User: The target is the DUF488 domain-containing protein from Agricanvirus.

Target sequence: MNVWTLQIARWKLAKERNIAFLDTTVKSAKEYAFLAPTWKMVMEHKQGSLSDTGYTQLYYELLRARYRENRQPFLKLFHDFADQDIAVACFCTPGHFCHRHLLVDILRAIAVSEHIPFCYKGELTLGEHVT

Starting minibinder: NPKEELRAFFDKIADFLRRNADDEDGMKKFKKIIADAKKKYSGENPADARFFLDFVEMLEYYVDKGFSLSDILEIMESGEFDIEDLMEDFDY

Modelled complex:
């Protein structure tokens, strides 16, 4: 499994590079909603009542619980994209705290547990080409 | 002031979506608004236009994904998507 992180505003980069675009936001994720945070933790973090550390702990607990409850969506993800890179996407600009980076950590941990090769390729940005 | 202008543009888009959510031609009109905005802001100084283009690219993403006008309005009004998120690394 080869995984990139991506800002949603840059969604065309994934299409241009034949990388599968996975929207993981609460309101628009649809098919990847099982990877999205809860609405409550997103709003508490934006309001300042939930720290980055607290958000991290809640997000890890959430995704671990979802995996224990039903691991099949996670296994299907690894199977469907075995031969195609994926980009996990959310709103925040590159370099800022965002759940897409935490999701990489979780997918890596699941891949290790399932004995699936895993590589994080980095943040997909416009500045990746140089003349 | 670019932040005030971006907020005003955001509010104008939200108002359009609210007024046209049930219009048969609403999506066609919205696609034209997106296209016109891309044309306008692609010709400007990139530092001044970057946030407008990022916002317009997000709108185009939702259209491409097949969201309805009312779905897009819900996303914009929810607070998960916020123009402050686009401006977090605005340095100047």
């Amino acid at each position: 499994m080869n995984v990139w992180t991506l800002q949603i505003a840059r969604w065309k980069l994934a299409k241009e590079r034949n990388i599968a675009f996975l929207d993981t936001t609460v309101k628009s994720a649809k098919e990847y909603a099982f990877l999205a945070p809860t609405w409550k933790m997103v709003m508490e973090h934006k309001q300042g009542s939930l720290s980055d550390t607290g958000y991290t702990q809640l997000y890890y607990e959430l995704l671990r619980a979802r995996y224990r409850e039903n691991r099949q969506p996670f296994l299907k993800l690894f199977h469907d994209f075995a031969d195609q890179d994926i980009a996990v996407a959310c709103f925040c600009t590159p370099g800022h705290f965002c759940h897409r980076h935490l999701l990489v950590d979780i997918l890596r941990a699941i891949a290790v547990s399932e004995h699936i090769p895993f590589c994080y390729k980095g943040e997909l940005t416009l500045g990746e080409h140089v003349t | 002031n670019p932040k005030e202008e971006l907020r005003a543009f955001f509010d104008k888009i939200a108002d359009f979506l609210r007024r046209n959510a049930d219009d048969e031609d609403g999506m066609k009109k919205f696609k034209k608004i997106i296209a016109d905005a891309k044309k306008k802001y692609s010709g400007e100084n990139p530092a001044d236009a970057r946030f407008f283009l990022d916002f317009v690219e997000m709108l185009e993403y939702y259209v491409d994904k097949g969201f309805s006008l009312s779905d897009i309005l819900e996303i914009m009004e929810s607070g998960e998507f916020d123009i402050e998120d686009l401006m977090e690394d605005f340095d100047y």

Every structure and binding effect here is a computational prediction, not a measurement. What does Y62S do in the first round?

Model: It is computed to be unfavorable. Binder Tyr62, in helix 3, only grazes target Ser28 and Phe91, yet with serine the binder cannot be placed reliably. Such light contacts hardly explain this, though the lost bulk may matter. The starting design remains the running best.

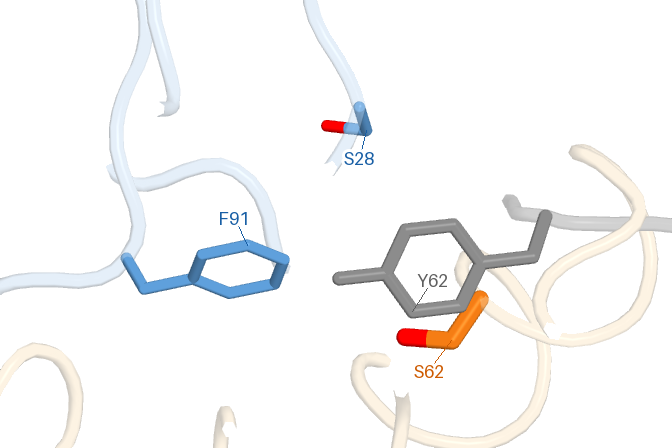
Y62S, with the old side chain in gray, the new one in orange, and target Ser28 and Phe91 in blue. The close-ups each come from a single predicted structure, whose polar contacts are dashed; some don't hold up in repeat predictions, and the text doesn't count them.

User: What about D71K, in helix 4?

Model: The modelled interface improves, making this the running best. Binder Asp71 has no stable partner, whereas the longer lysine donates a hydrogen bond to the backbone of target Lys27. Binder Lys65 also gains a salt bridge to target Asp23, and binder Asp89 a hydrogen bond to target His96.

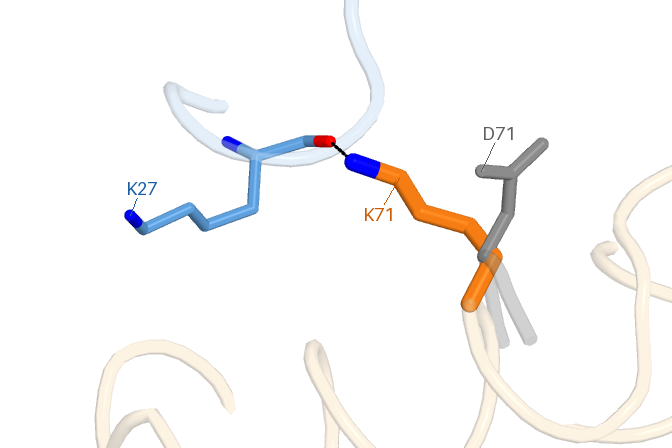
D71K beside target Lys27.

User: How does D54E+I75A fare?

Model: It comes out far behind in the prediction and is dropped. Binder Asp54, in helix 3, rests against target Ala9 and pairs with Arg10, while binder Ile75, in helix 4, brushes target Lys27 and Ser28. The variant has no dependable placement. Either the longer acid or the smaller hydrophobic side chain could be responsible.

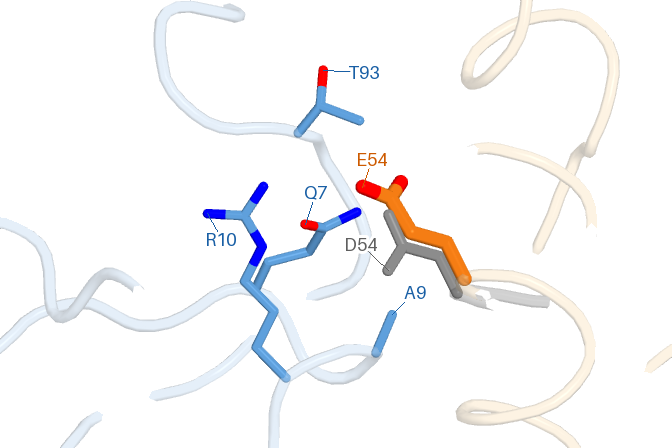
D54E with target Gln7, Ala9, Arg10 and Thr93.

User: And Y62F+D64N, both in helix 3?

Model: The pair is predicted to impair binding and is not kept. Without the hydroxyl, binder Phe62 settles against target Phe91, but binder Asn64 only skims target Trp11, where Asp64 sits snugly. That loss may outweigh the gain, though the effects are not separated.

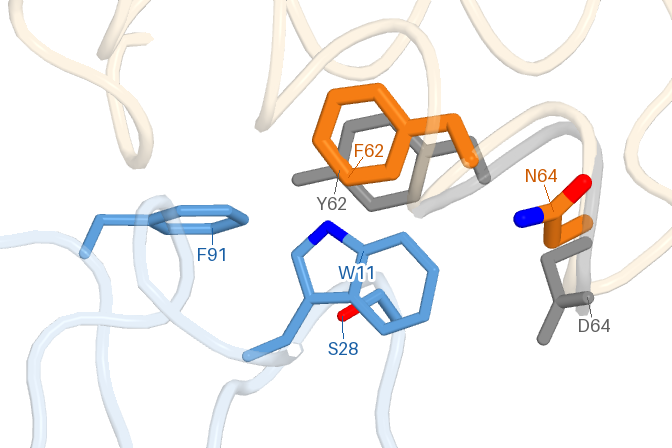
Y62F+D64N with target Trp11, Ser28 and Phe91.

User: What happens with Y61E?

Model: The modelled interface deteriorates sharply, so tyrosine stays. From helix 3, binder Tyr61 lies against target Ile8, Trp11, Phe21 and Asp23, and hydrogen-bonds to that aspartate. Glutamate leaves the docking uncertain, probably because it removes a ring from a largely hydrophobic patch and brings a negative charge toward Asp23.

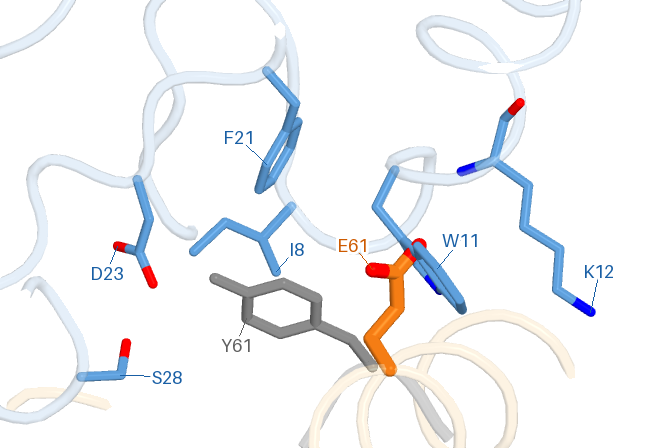
Y61E laid onto the earlier design's pose, with target Ile8, Trp11, Phe21 and Asp23.

User: What does E80D do?

Model: It is predicted to be highly damaging and is discarded. Binder Glu80, in the loop after helix 4, nestles among target Thr25, Val26, Lys27, Trp39 and Phe91, hydrogen-bonding to the backbone of Val26 and Lys27. Aspartate keeps the charge but loses both bonds, suggesting that it is one carbon too short. A new salt bridge from binder Asp82 to target Lys46 does not compensate.

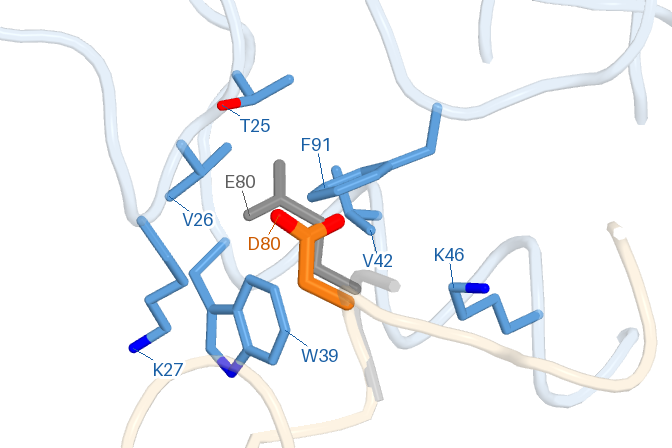
E80D with target Thr25, Val26, Lys27, Trp39 and Phe91.

User: How about R50K+F81M?

Model: The prediction is essentially unchanged, and the running best stands. In helix 3, binder Lys50 holds a positive charge near target Arg10, just as arginine does. In the loop, binder Met81 takes over from Phe81 against target Phe91, so an aromatic ring seems optional there.

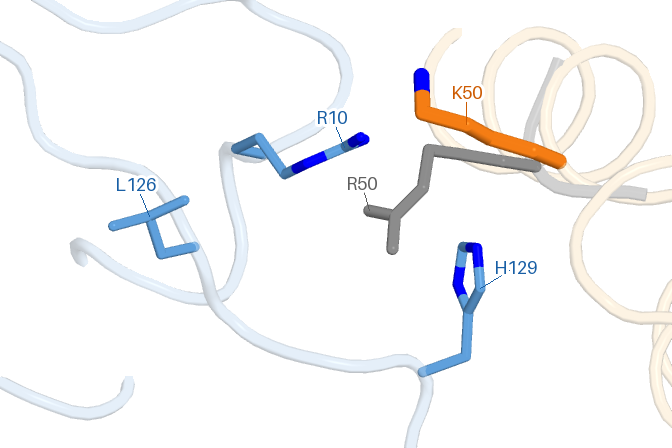
R50K with target Arg10, Leu126 and His129.

User: What comes of E57K+E80V?

Model: This round is computed to be unfavorable, and neither mutation is kept. In helix 3, binder Lys57 retains the hydrogen bond from its backbone to target Trp11 and contacts Ala9, but loses the salt bridge to Lys12. Binder Val80 still meets target Trp39 and Phe91, yet its side chain cannot hydrogen-bond to Val26 or Lys27. Binder Lys71 also loses its bond to target Lys27. Either mutation could contribute.

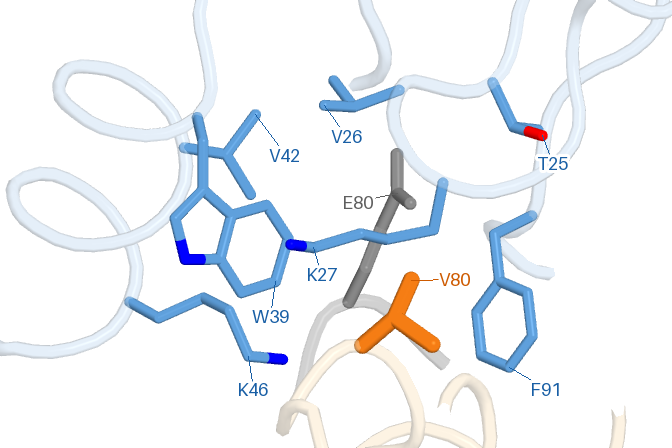
E80V with target Val26, Lys27, Trp39 and Phe91.

User: And R50K alone?

Model: It is predicted to be tolerated, with no gain to carry forward. Either binder side chain leaves a like charge near target Arg10, so any repulsion presumably persists.

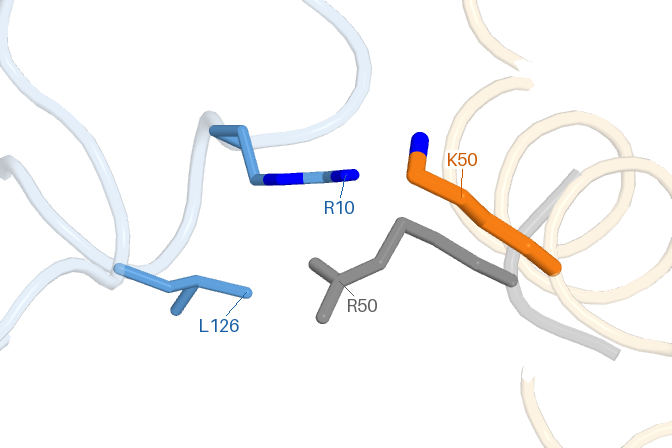
R50K with target Arg10 and Leu126.

User: What about E57Q?

Model: It comes out level in the prediction, so the running best keeps Glu57. Glutamine gives up the salt bridge to target Lys12, while its backbone still bonds to target Trp11. That salt bridge therefore appears dispensable.

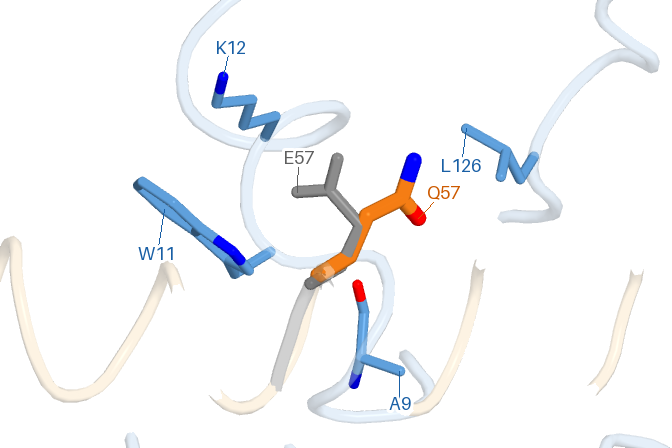
E57Q with target Ala9, Trp11 and Lys12.

User: How does F67V+E74K do?

Model: The modelled interface deteriorates, and the pair is set aside. Binder Phe67, in the loop after helix 3, leans on target Ser28, while the smaller valine finds no lasting contact. Binder position 74, in helix 4, has no steady partner with either charge. Binder Met58 and Tyr61 also lose their packing against target Ala9 and Asp23, respectively. The missing ring is a plausible cause, but it is not tested alone.

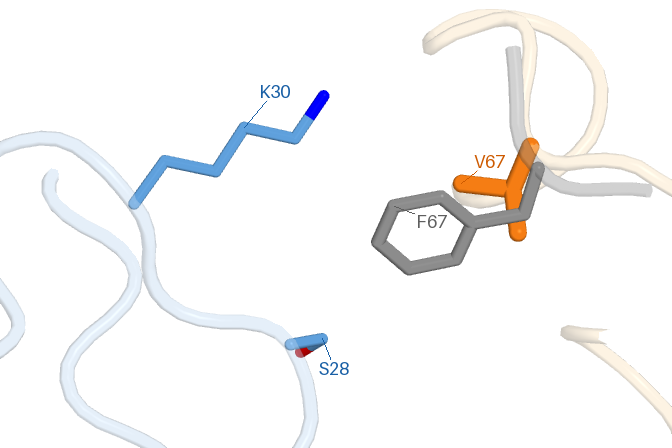
F67V with target Ser28 and Lys30.

User: What is the result of M58T+E88R?

Model: It is predicted to be advantageous and becomes the running best. Binder Met58, in helix 3, presses on target Ala9 and Phe91, whereas the smaller threonine only brushes these and Ile8. In helix 5, binder Arg88 touches target His96 more lightly than Glu88 does. These thinner contacts do not explain the gain.

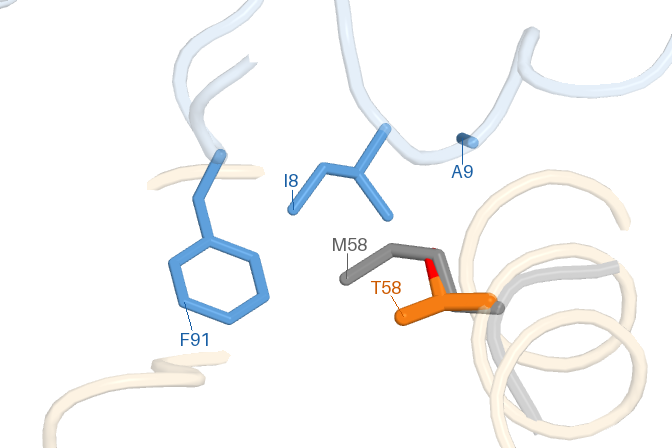
M58T with target Ile8, Ala9 and Phe91.

User: And E57D+Y62L?

Model: This pair comes out ahead in the prediction and is carried forward. Binder Asp57 keeps the contact with target Ala9 and the bond to Trp11, but not the salt bridge to Lys12. Binder Tyr62 rests on target Phe91 at this stage, while leucine merely grazes Ser28.

Binder Thr58 and Ile75 now close onto target Phe91, and binder Asp82 pairs with target Lys46. Meanwhile, binder Lys65 loses its links to target Asp23 and Ser28, and the backbone of binder Glu80 loses a bond to target Lys46. Repacking around Phe91 may drive the gain, but neither mutation can be credited alone.

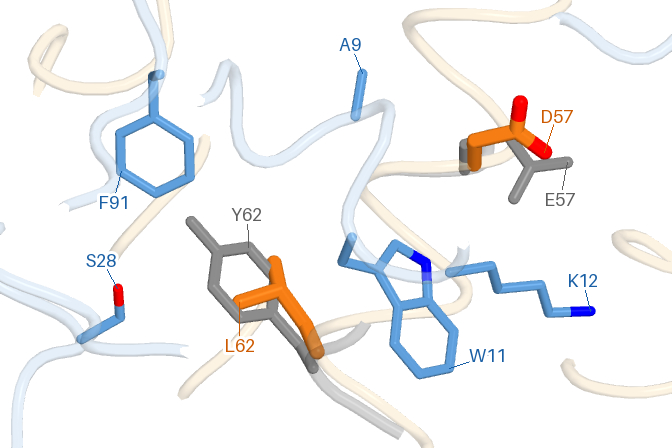
E57D+Y62L with target Ala9, Trp11, Lys12, Ser28 and Phe91.

User: What does F90H do, near the binder's C-terminus?

Model: It is computed to be neutral and is not adopted. Binder Phe90, a loop residue, lies against target His96, while the more polar histidine only skims Thr93 and Pro94. A salt bridge appears between binder Glu74 and target Lys27, possibly offsetting the loss.

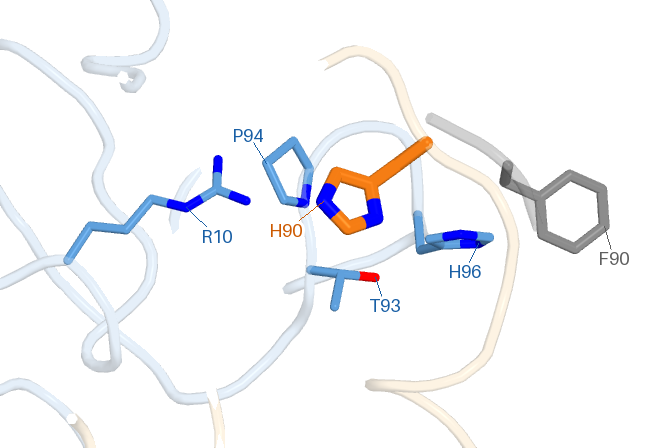
F90H with target Thr93, Pro94 and His96.

User: How about D57V+E60Q?

Model: It is predicted to impair binding severely, so the running best stands. Binder Val57 still touches target Ala9, but its backbone no longer bonds to Trp11. One helical turn along, binder Gln60 loses the packing on target Trp11 and the salt bridge to Lys12 that Glu60 provides. New contacts from binder Lys65 and Glu74 to target Lys30 and Lys27, respectively, do not rescue it. Loosening the hold on Trp11 at both positions is a likely explanation.

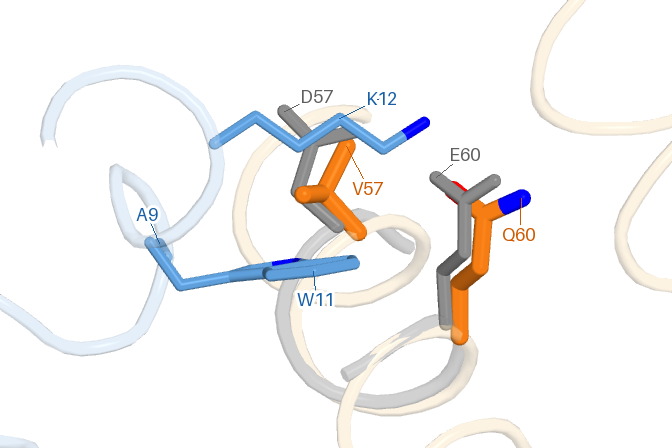
D57V+E60Q with target Ala9, Trp11 and Lys12.

User: What happens with R50Q?

Model: The mutation is predicted to improve binding and joins the running best. Binder Arg50 pairs with target Glu128 but also sits near the positive Arg10. Neutral glutamine gives up that salt bridge and lightly touches Arg10, while binder Asp89 gains packing against target His96. Relief of charge repulsion would fit both this gain and the lack of change with lysine.

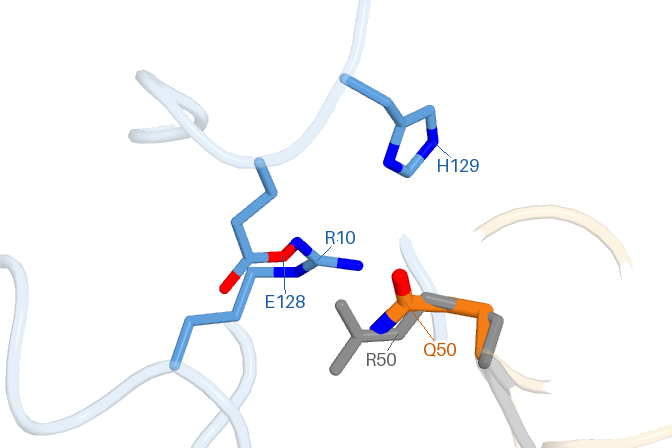
R50Q with target Arg10, Glu128 and His129.

User: Which design is best overall?

Model: The one carrying R50Q+E57D+M58T+Y62L+D71K+E88R. It comes out far ahead of the start in the prediction, with a confidently modelled interface.

Final sequence: NPKEELRAFFDKIADFLRRNADDEDGMKKFKKIIADAKKKYSGENPADAQFFLDFVDTLEYLVDKGFSLSKILEIMESGEFDIEDLMRDFDY

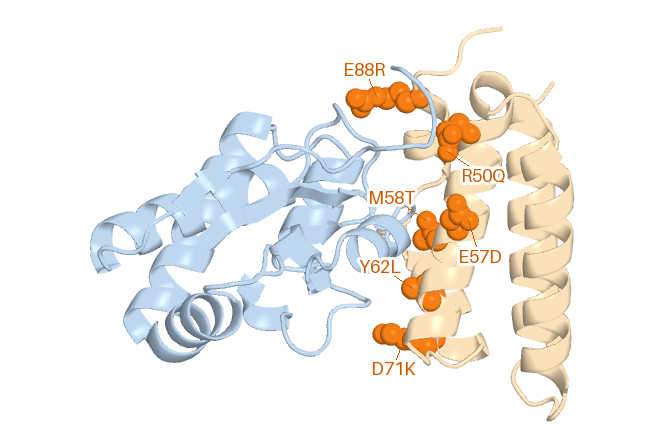
The whole final complex, with the target in pale blue, the binder in pale orange and the side chains that differ from the start as orange spheres.

User: What does this target want from a binder?

Model: The predictions most clearly favor two binder anchors. Tyr61 supplies a ring for the patch of target Ile8, Trp11 and Phe21, plus a hydroxyl for Asp23. Binder Glu80 supplies an acid long enough to reach the backbone of target Val26 and Lys27. Single mutations also favor a lysine at binder position 71, bonding to that same backbone stretch, and a neutral glutamine at 50, near target Arg10.

With less certainty, because the mutations come in pairs, the predictions favor binder Asp54, Asp57, Glu60 and Asp64 along target Ala9 to Lys12, and hydrophobic binder Phe67 and Ile75 near target Ser28. Binder Thr58, Leu62 and Arg88 belong to favorable pairs, and in the final model Arg88 joins Asp85 and Asp89 in hydrogen-bonding to target His96.

On the binder, the predictions argue against an acid at 61, a shorter side chain at 80, serine at 62, a positive charge at 50, and giving up the acids at 57 and 60 together.